Scientist: The target is phosphinothricin acetyltransferase: MPLTIRSAGEADAAACAAVYRPYVLDTAITFESDPPSDAEMARRIAAAVRSHAWLVAEDDGEIIGYAYAGPFAARPAYRWSCEVSVYLAVGRRRTGAGRALYRSLLPRLIDRGYRVAVAKTTLPNEASMGLHAALGFQLVGVHRNIGWKNGDWHDVAITQLDLVTDSEPPVEPC

The starting binder is a nanobody: DVQLQESGGGLVQAGGSLRLSCAASGSLLDLVTVGWWRQAPGKEREFVARIFMGDHIKLADSVKGRFTISIDSAENTLALQMNRLKPEDTAVYYCFAYFGRDYWGQGTQVTVSS

Here is the predicted structure of the unmutated complex.
């Protein structure tokens, strides 16, 4: 069954929220505690599509995962750096969807003028760390005991991919 | 470690064509970036072409419309097809790969005569 990767629209919000909800409620993979509403997810999708990207993976018309990018940090010097995230439906992992989503997402960031992608992964998470490593992300470091959720402190690994390999001055992202 | 070996260089008259190949020790499709750079005598090494993540191509302005970059997945080789060659294209051409760090081949000489 071939996967389809496409840009998300606001109509995809309910499906993306459904993918995300178990991670919010049942894990520390995300540090959010309250799942976003469909309306809030739609706003997040619209914002990401406007400035960066939000993609969905479909298998036979069913959304089984999504990936998106946003600002790495607020200060203007970070403008060319992105934070990237991927979520797969719990029963649909091991389909290659995470790799397919990133392989479509990252070139779109290049085309918009972005130069760096950063991923944050709550540890332990061998699947996520393996996915990012296979895509060429390199470990920057680990924030120890950086977040409290579900009665435990959690470590977060920071990994980074250089989207471009030159040192030329950047142009404004579009 | 990624090992890269170029072939296909040589002497060609202006207006002619050459095809460079680069063999890699691991799958080219698993690398972040693969490409070609060149260095003419007395000049700095300059970008020619690259493929990001297997299918996103960029070419230097000086070679657009004349050069084509591709991966032959069956042979696991990176190719640079160079058409309508000019004397200014004379250089050592280096195969390049990126995965966490830069990897370079030893280079192959291309000489374009008038």
């Amino acid at each position: 069954m071939p996967l389809t990767i496409r840009s998300a629209g606001e109509a995809d919000a309910a499906a993306c929220a459904a993918v995300y909800r178990p991670y919010v409620l049942d894990t520390a993979i995300t540090f959010e505690s309250d799942p976003p509403s469909d309306a809030e997810m739609a706003r997040r999708i619209a914002a990401a599509v406007r400035s960066h990207a939000w993609l969905v993976a479909e298998d036979d018309g069913e959304i089984i995962g999504y990936a998106y990018a946003g600002p790495f940090a607020a200060r203007p010097a970070y403008r060319w750096s992105c934070e990237v995230s991927v979520y797969l439906a719990v029963g649909r992992r091991r389909t290659g969807a995470g790799r397919a989503l990133y392989r479509s997402l990252l070139p779109r960031l290049i085309d918009r003028g972005y130069r760096v992608a950063v991923a944050k992964t709550t540890l332990p998470n061998e699947a996520s760390m393996g996915l990012h490593a296979a895509l060429g992300f390199q470990l920057v470091g680990v924030h120890r005991n950086i977040g409290w959720k579900n009665g435990d402190w959690h470590d977060v690994a920071i990994t980074q991919l250089d989207l471009v390999t030159d040192s030329e001055p950047p142009v404004e992202p579009c | 470690d990624v090992q890269l070996q170029e072939s296909g260089g040589g002497l060609v008259q202006a207006g002619g064509s050459l095809r460079l190949s680069c063999a890699a020790s691991g799958s080219l499709l698993d690398l972040v970036t693969v490409g070609w750079w060149r260095q003419a005598p007395g000049k700095e090494r300059e970008f020619v072409a690259r493929i990001f993540m297997g299918d996103h191509i960029k070419l230097a302005d000086s070679v657009k419309g004349r050069f084509t970059i591709s991966i032959d997945s069956a042979e696991n080789t990176l190719a640079l097809q160079m058409n309508r060659l000019k004397p200014e294209d004379t250089a050592v051409y280096y195969c390049f790969a990126y995965f966490g760090r830069d990897y370079w081949g030893q280079g192959t000489q291309v000489t374009v005569s008038s």

Where do they meet, numbering each chain sequentially?

Colleague: The target offers a helix carrying Arg103, Leu106, Pro107, Ile110 and Asp111, a stretch from Ala133 to Gln138, and a strand and loop from Gln160 to Ser167. All structures and binding outcomes here are computed, not measured.

Scientist: What does F96V do? The binder's Phe96 only grazes target Thr165.

Colleague: It comes out behind in the prediction. Valine makes no lasting contact with the target, though so faint a loss hardly explains the result. We keep the starting sequence as parent.

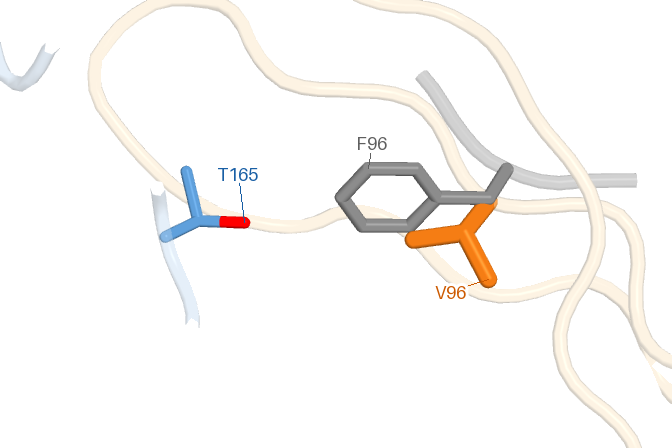
F96V beside target Thr165, with the old side chain gray, the new one orange and the target blue. Throughout, dashed lines are the polar contacts of just the one model drawn; the text goes by what most predictions agree on, which may be fewer bonds.

Scientist: What about R50L, F52I, M53N and H56L together in CDR2? Arg50 brushes target Ile110, and Phe52 rests on Leu106, Pro107, Ile110 and Leu163. Met53 lies against Arg103, Leu106 and Leu135, its backbone hydrogen-bonding to Arg103. His56 touches Pro107 and hydrogen-bonds to Asp111.

Colleague: The calculation strongly disfavors this mutant and finds no reliable placement for it. The loop's hydrophobic and polar contacts are probably disturbed together, so no single change can be blamed.

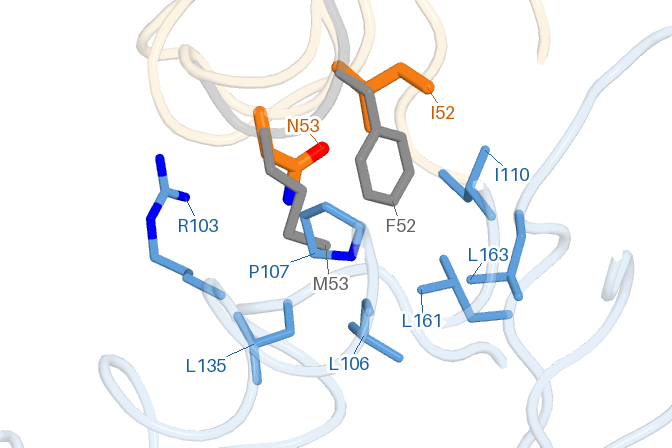
M53N and F52I laid onto the parent's pose, near target Arg103, Leu106, Pro107, Ile110 and Leu135.

Scientist: And D102I, in CDR3? The binder's Asp102 has no consistent partner on the target.

Colleague: That is predicted to strengthen binding, and it becomes the parent sequence. Isoleucine only skims target Thr165. Binder Tyr98 gains a hydrogen bond to the backbone of target Asp162, while binder Asp30 loses its salt bridge to target Arg99. The benefit may come from removing a negative charge near the target's acidic Asp162 and Asp166.

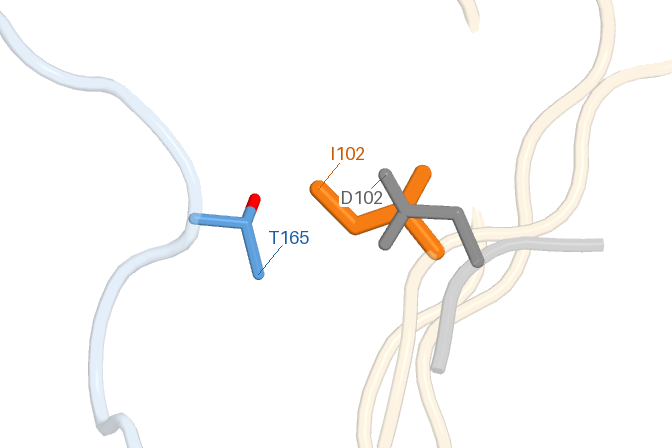
D102I beside target Thr165.

Scientist: How does V32I fare? Val32, in CDR1, sits against target Leu161.

Colleague: It is inferior by the score. Isoleucine meets target Leu135 and Gly136 instead, and binder Phe52 loses touch with target Leu163. Even one extra carbon seems to shift the fit, so valine stays.

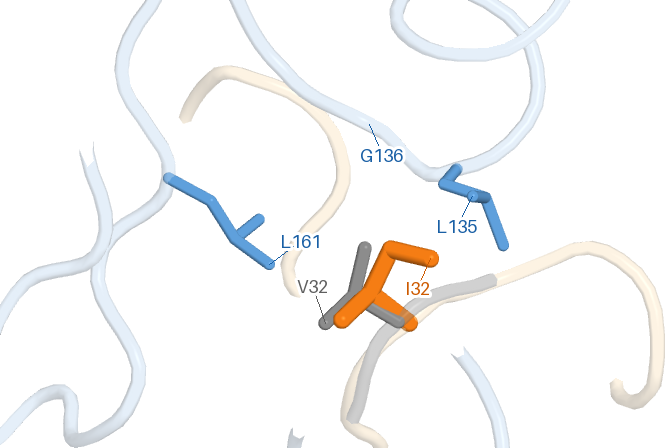
V32I among target Leu135, Gly136 and Leu161.

Scientist: What happens with L29A? Leu29 lightly touches target Arg99 and Arg103.

Colleague: The prediction is about level, and the parent sequence stands. Alanine still brushes Arg99. The leucine apparently contributes little at this edge of the interface.

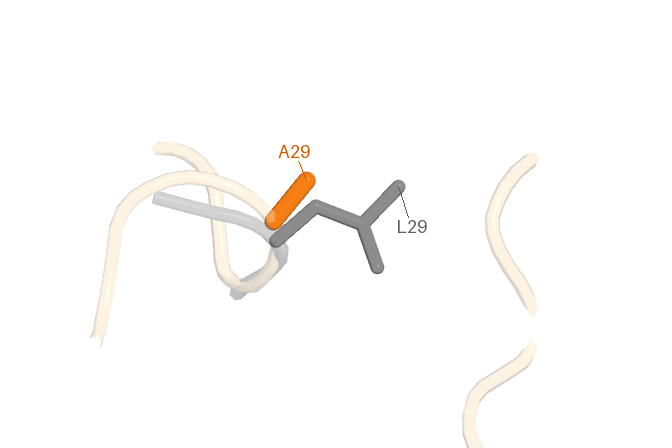
L29A, with no target residue near enough to draw.

Scientist: Take F52W. Phe52 covers target Leu106, Pro107, Ile110 and Leu163.

Colleague: By the model, this mutant is far less likely to bind, and it has no dependable pose. Tryptophan is also aromatic, but its larger ring system may not fit among those hydrophobic side chains.

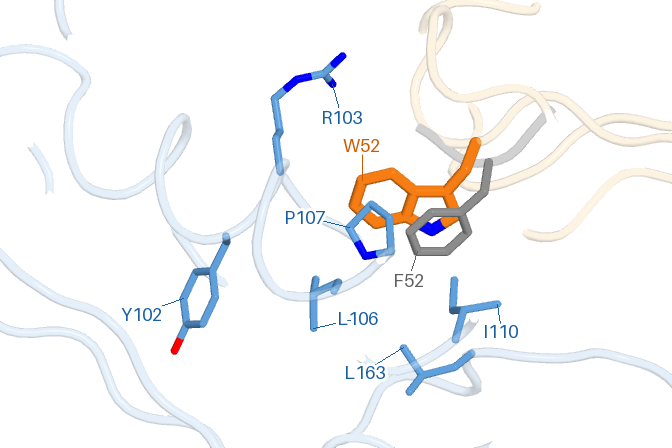
F52W near target Leu106, Pro107, Ile110 and Leu163.

Scientist: And M53F next door? Met53 contacts target Arg103, Leu106 and Leu135, with that backbone hydrogen bond to Arg103.

Colleague: The calculation favors it, so Phe53 joins the parent sequence. The partners and the hydrogen bond are unchanged. A flat, rigid ring may simply fill the space between the leucines and the arginine better than flexible methionine.

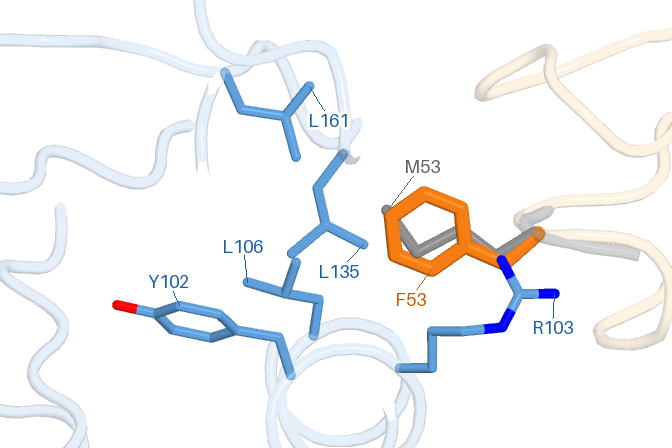
M53F near target Arg103, Leu106 and Leu135.

Scientist: Suppose we combine H56Y, Y98R and F99K. His56 meets target Pro107 and Asp111. Tyr98 lies on Asp162 and Thr165, hydrogen-bonding to the side chain and backbone of Asp162, and Phe99 rests on Gly136.

Colleague: This comes out far behind in the prediction, with no trustworthy arrangement of the chains. Long, charged side chains plausibly cannot replace the flat surfaces of the CDR3 rings, even with an aspartate nearby. H56Y could also contribute.

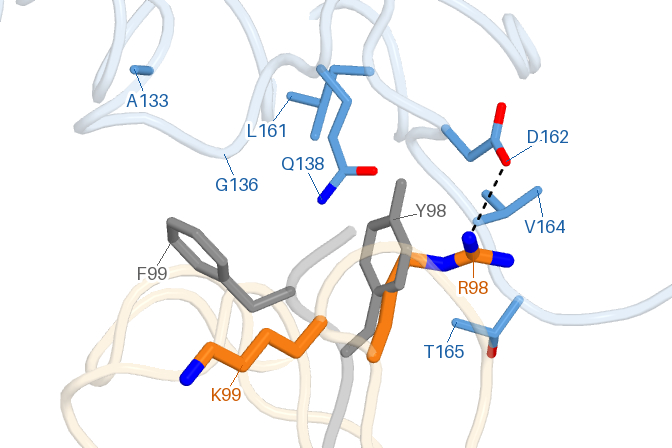
Y98R and F99K near target Gly136, Asp162 and Thr165.

Scientist: What of R50N, F53Y, F96H and G100Q? Arg50 grazes target Ile110, Phe96 grazes Thr165, and Gly100 grazes Gly136 and Gln138. Phe53 sits against Arg103, Leu106 and Leu135.

Colleague: The mutant is superior by the score, and all four changes carry forward. Tyr53 keeps the old contacts and adds a hydrogen bond to the backbone of target Leu135. Gln100 settles on Gly136 and Gln138 and hydrogen-bonds to the backbone of Phe137. His96 leans on Thr165, Asn50 has no regular contact, and Tyr98 loses its bond to the Asp162 side chain. Pairing with exposed target backbone probably helps, but the credit cannot be divided.

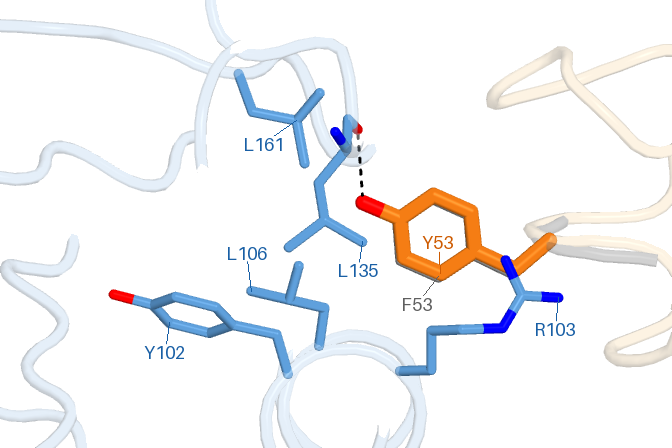
F53Y near target Arg103, Leu106 and Leu135.

Scientist: Consider Y53S, Y98H, F99L and I102Y. Tyr53 holds target Arg103, Leu106 and Leu135, while Tyr98 lies along Leu161, Asp162 and Thr165. Phe99 covers Gly136, and Ile102 skims Thr165.

Colleague: The set is predicted to weaken binding greatly, and no convincing pose emerges. Shrinking the aromatics at 53, 98 and 99 likely removes too much contact surface. That tells us little about I102Y itself.

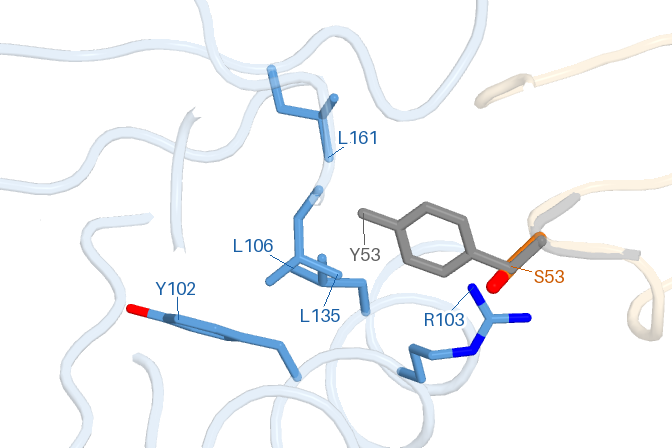
Y53S laid onto the parent's pose, near target Arg103, Leu106 and Leu135.

Scientist: What does F52M do alone? Phe52 still spans target Leu106, Pro107, Ile110 and Leu163.

Colleague: It is less likely to bind, by the model, so phenylalanine stays. Methionine keeps the helix contacts but misses Leu163. Taken with the tryptophan result, this suggests that the site selects for shape as well as hydrophobicity.

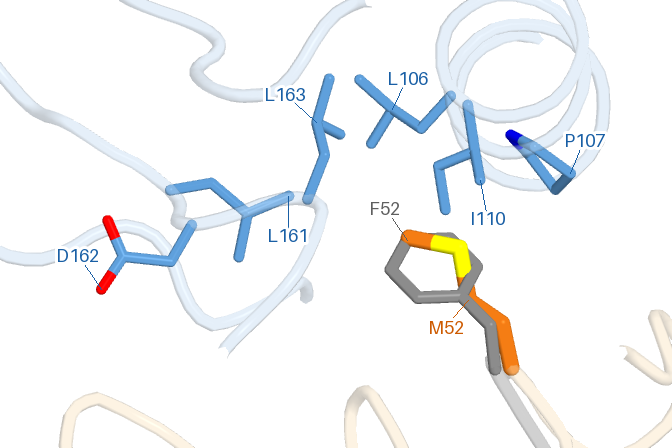
F52M among target Leu106, Pro107, Ile110 and Leu163.

Scientist: How about V32W, H56Y, F99L and Q100S? Val32 touches target Leu161, His56 meets Pro107 and Asp111, and Phe99 touches Gly136. Gln100 lies on Gly136 and Gln138 and bonds to the Phe137 backbone.

Colleague: That mutant is far inferior by the score, and its position on the target is unresolved. Tryptophan may crowd a spot where even isoleucine is disfavored, and serine is probably too short to stand in for glutamine. Neither idea is tested separately.

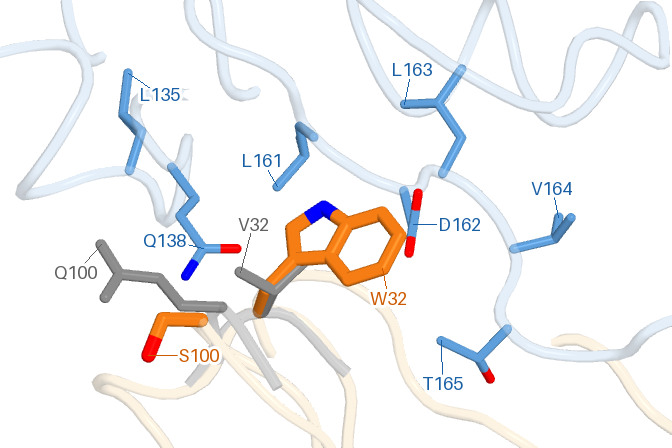
V32W and Q100S laid onto the parent's pose, near target Leu135, Gln138 and Leu161.

Scientist: And H56Y with H96F, R101D and I102E? His56 contacts target Pro107 and Asp111, His96 rests on Thr165, Arg101 has no stable partner, and Ile102 brushes Thr165.

Colleague: The calculation disfavors this by a wide margin. Yet Tyr56 keeps a hydrogen bond to target Asp111 and lies against Pro107, Ile110 and Asp111, while Phe96 still rests on Thr165. Asp101 just reaches Gln138, and Glu102 just reaches Thr165. These contacts do not explain the drop. Added negative charge near the target's aspartates might, which would agree with D102I.

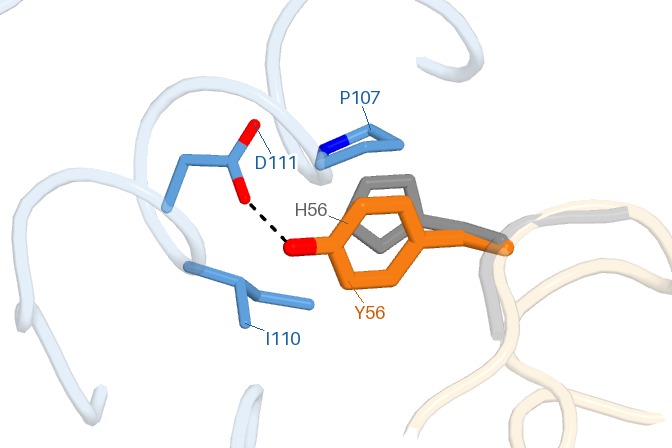
H56Y beside target Pro107, Ile110 and Asp111.

Scientist: What about F52W, Y53H, Y98R and Q100D? Phe52 and Tyr53 cover the hydrophobic patch around target Leu106. Tyr98 bonds to the Asp162 backbone, and Gln100 to the Phe137 backbone.

Colleague: Binding is predicted to weaken sharply, and the model cannot place the nanobody with confidence. F52W does that alone, so it may be enough here, leaving the other changes hard to judge.

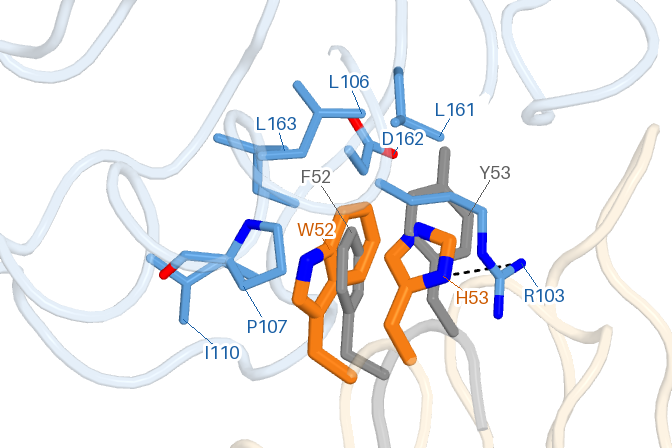
F52W and Y53H near target Arg103, Leu106, Pro107, Ile110 and Leu163.

Scientist: How do K58R, H96Q and I102Y fare together? Lys58 makes no persistent contact, His96 rests on target Thr165, and Ile102 grazes it.

Colleague: They come out ahead in the prediction and give us a new parent sequence. Arg58 lies on target Val164 and forms a salt bridge with Asp166. Tyr102 hydrogen-bonds to Asp162 and Thr165, while Gln96 and Tyr98 no longer rest on Thr165. Binder Val32 gains target Gly136, and framework residues Trp37 and Phe47 reach Ser167 and Asp166, respectively. A positive charge and a hydroxyl plausibly suit this acidic stretch, although no change is isolated.

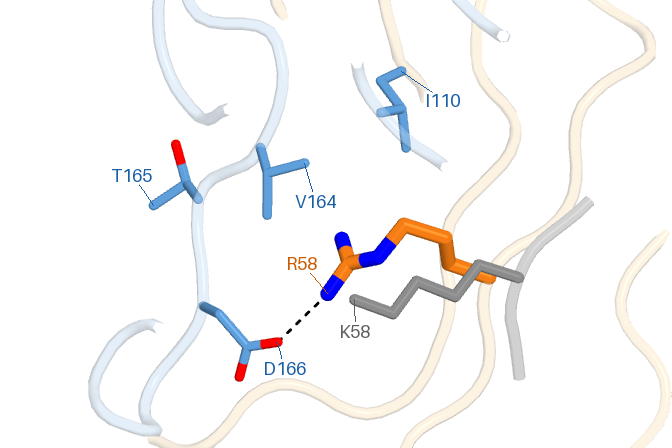
K58R near target Val164, Thr165 and Asp166.

Scientist: And F99L by itself? Phe99 now lies over target Ala134 and Gly136.

Colleague: The mutant is much less likely to bind, by the model. Leucine scarcely reaches Gly136. Binder Gln96 gains a hydrogen bond to target Thr165 and Tyr102 settles against that residue, but the newly gained Val32, Trp37 and Phe47 contacts disappear. Alanine and glycine leave a shallow surface that a flat ring probably covers better than a branched chain.

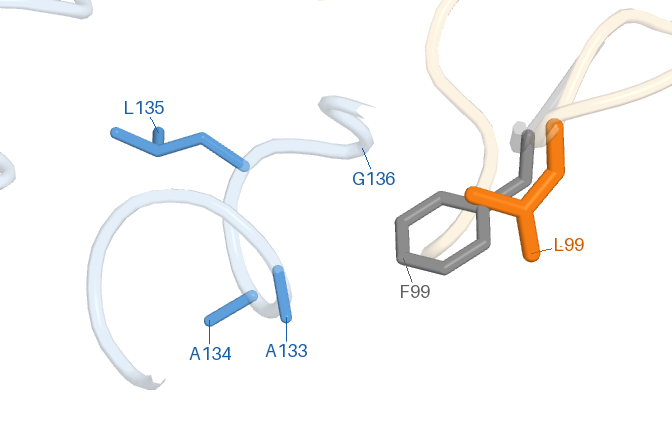
F99L near target Ala134 and Gly136.

Scientist: Which design is best overall?

Colleague: The parent sequence we now hold, carrying R50N, M53Y, K58R, F96Q, G100Q and D102Y. It is far superior to the start by the score, and its interface is modelled with confidence.

Its sequence is: DVQLQESGGGLVQAGGSLRLSCAASGSLLDLVTVGWWRQAPGKEREFVANIFYGDHIRLADSVKGRFTISIDSAENTLALQMNRLKPEDTAVYYCQAYFQRYYWGQGTQVTVSS

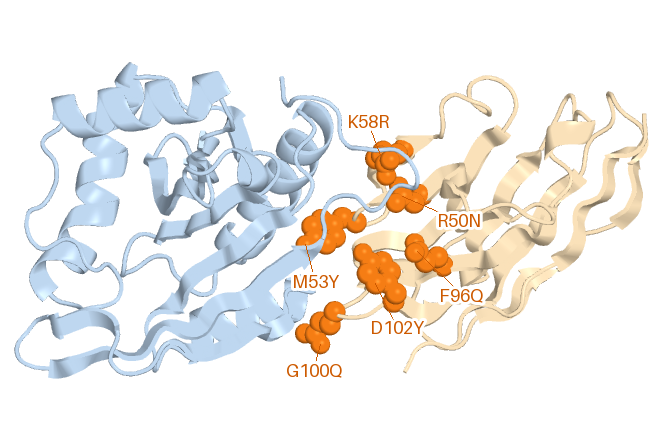
The final complex, with the target pale blue, the binder pale orange and side chains that differ from the start as orange spheres.

Scientist: So what does this target want from a binder?

Colleague: The predictions favor aromatic rings of the proper size, bordered by polar contacts. Binder position 52 suits phenylalanine against target Leu106, Pro107, Ile110 and Leu163. Position 53 suits phenylalanine or tyrosine beside Arg103 and Leu135, position 99 phenylalanine over Ala134 and Gly136, and position 32 a compact valine against Leu161.

With less certainty, since these are only varied in groups, they favor binder His56 at target Asp111, Tyr98 and Gln100 bonding to target backbone, and Arg58 and Tyr102 facing Asp166 and Asp162. They argue against tryptophan or methionine at 52, extra bulk at 32, leucine at 99, and probably acidic side chains at the end of CDR3.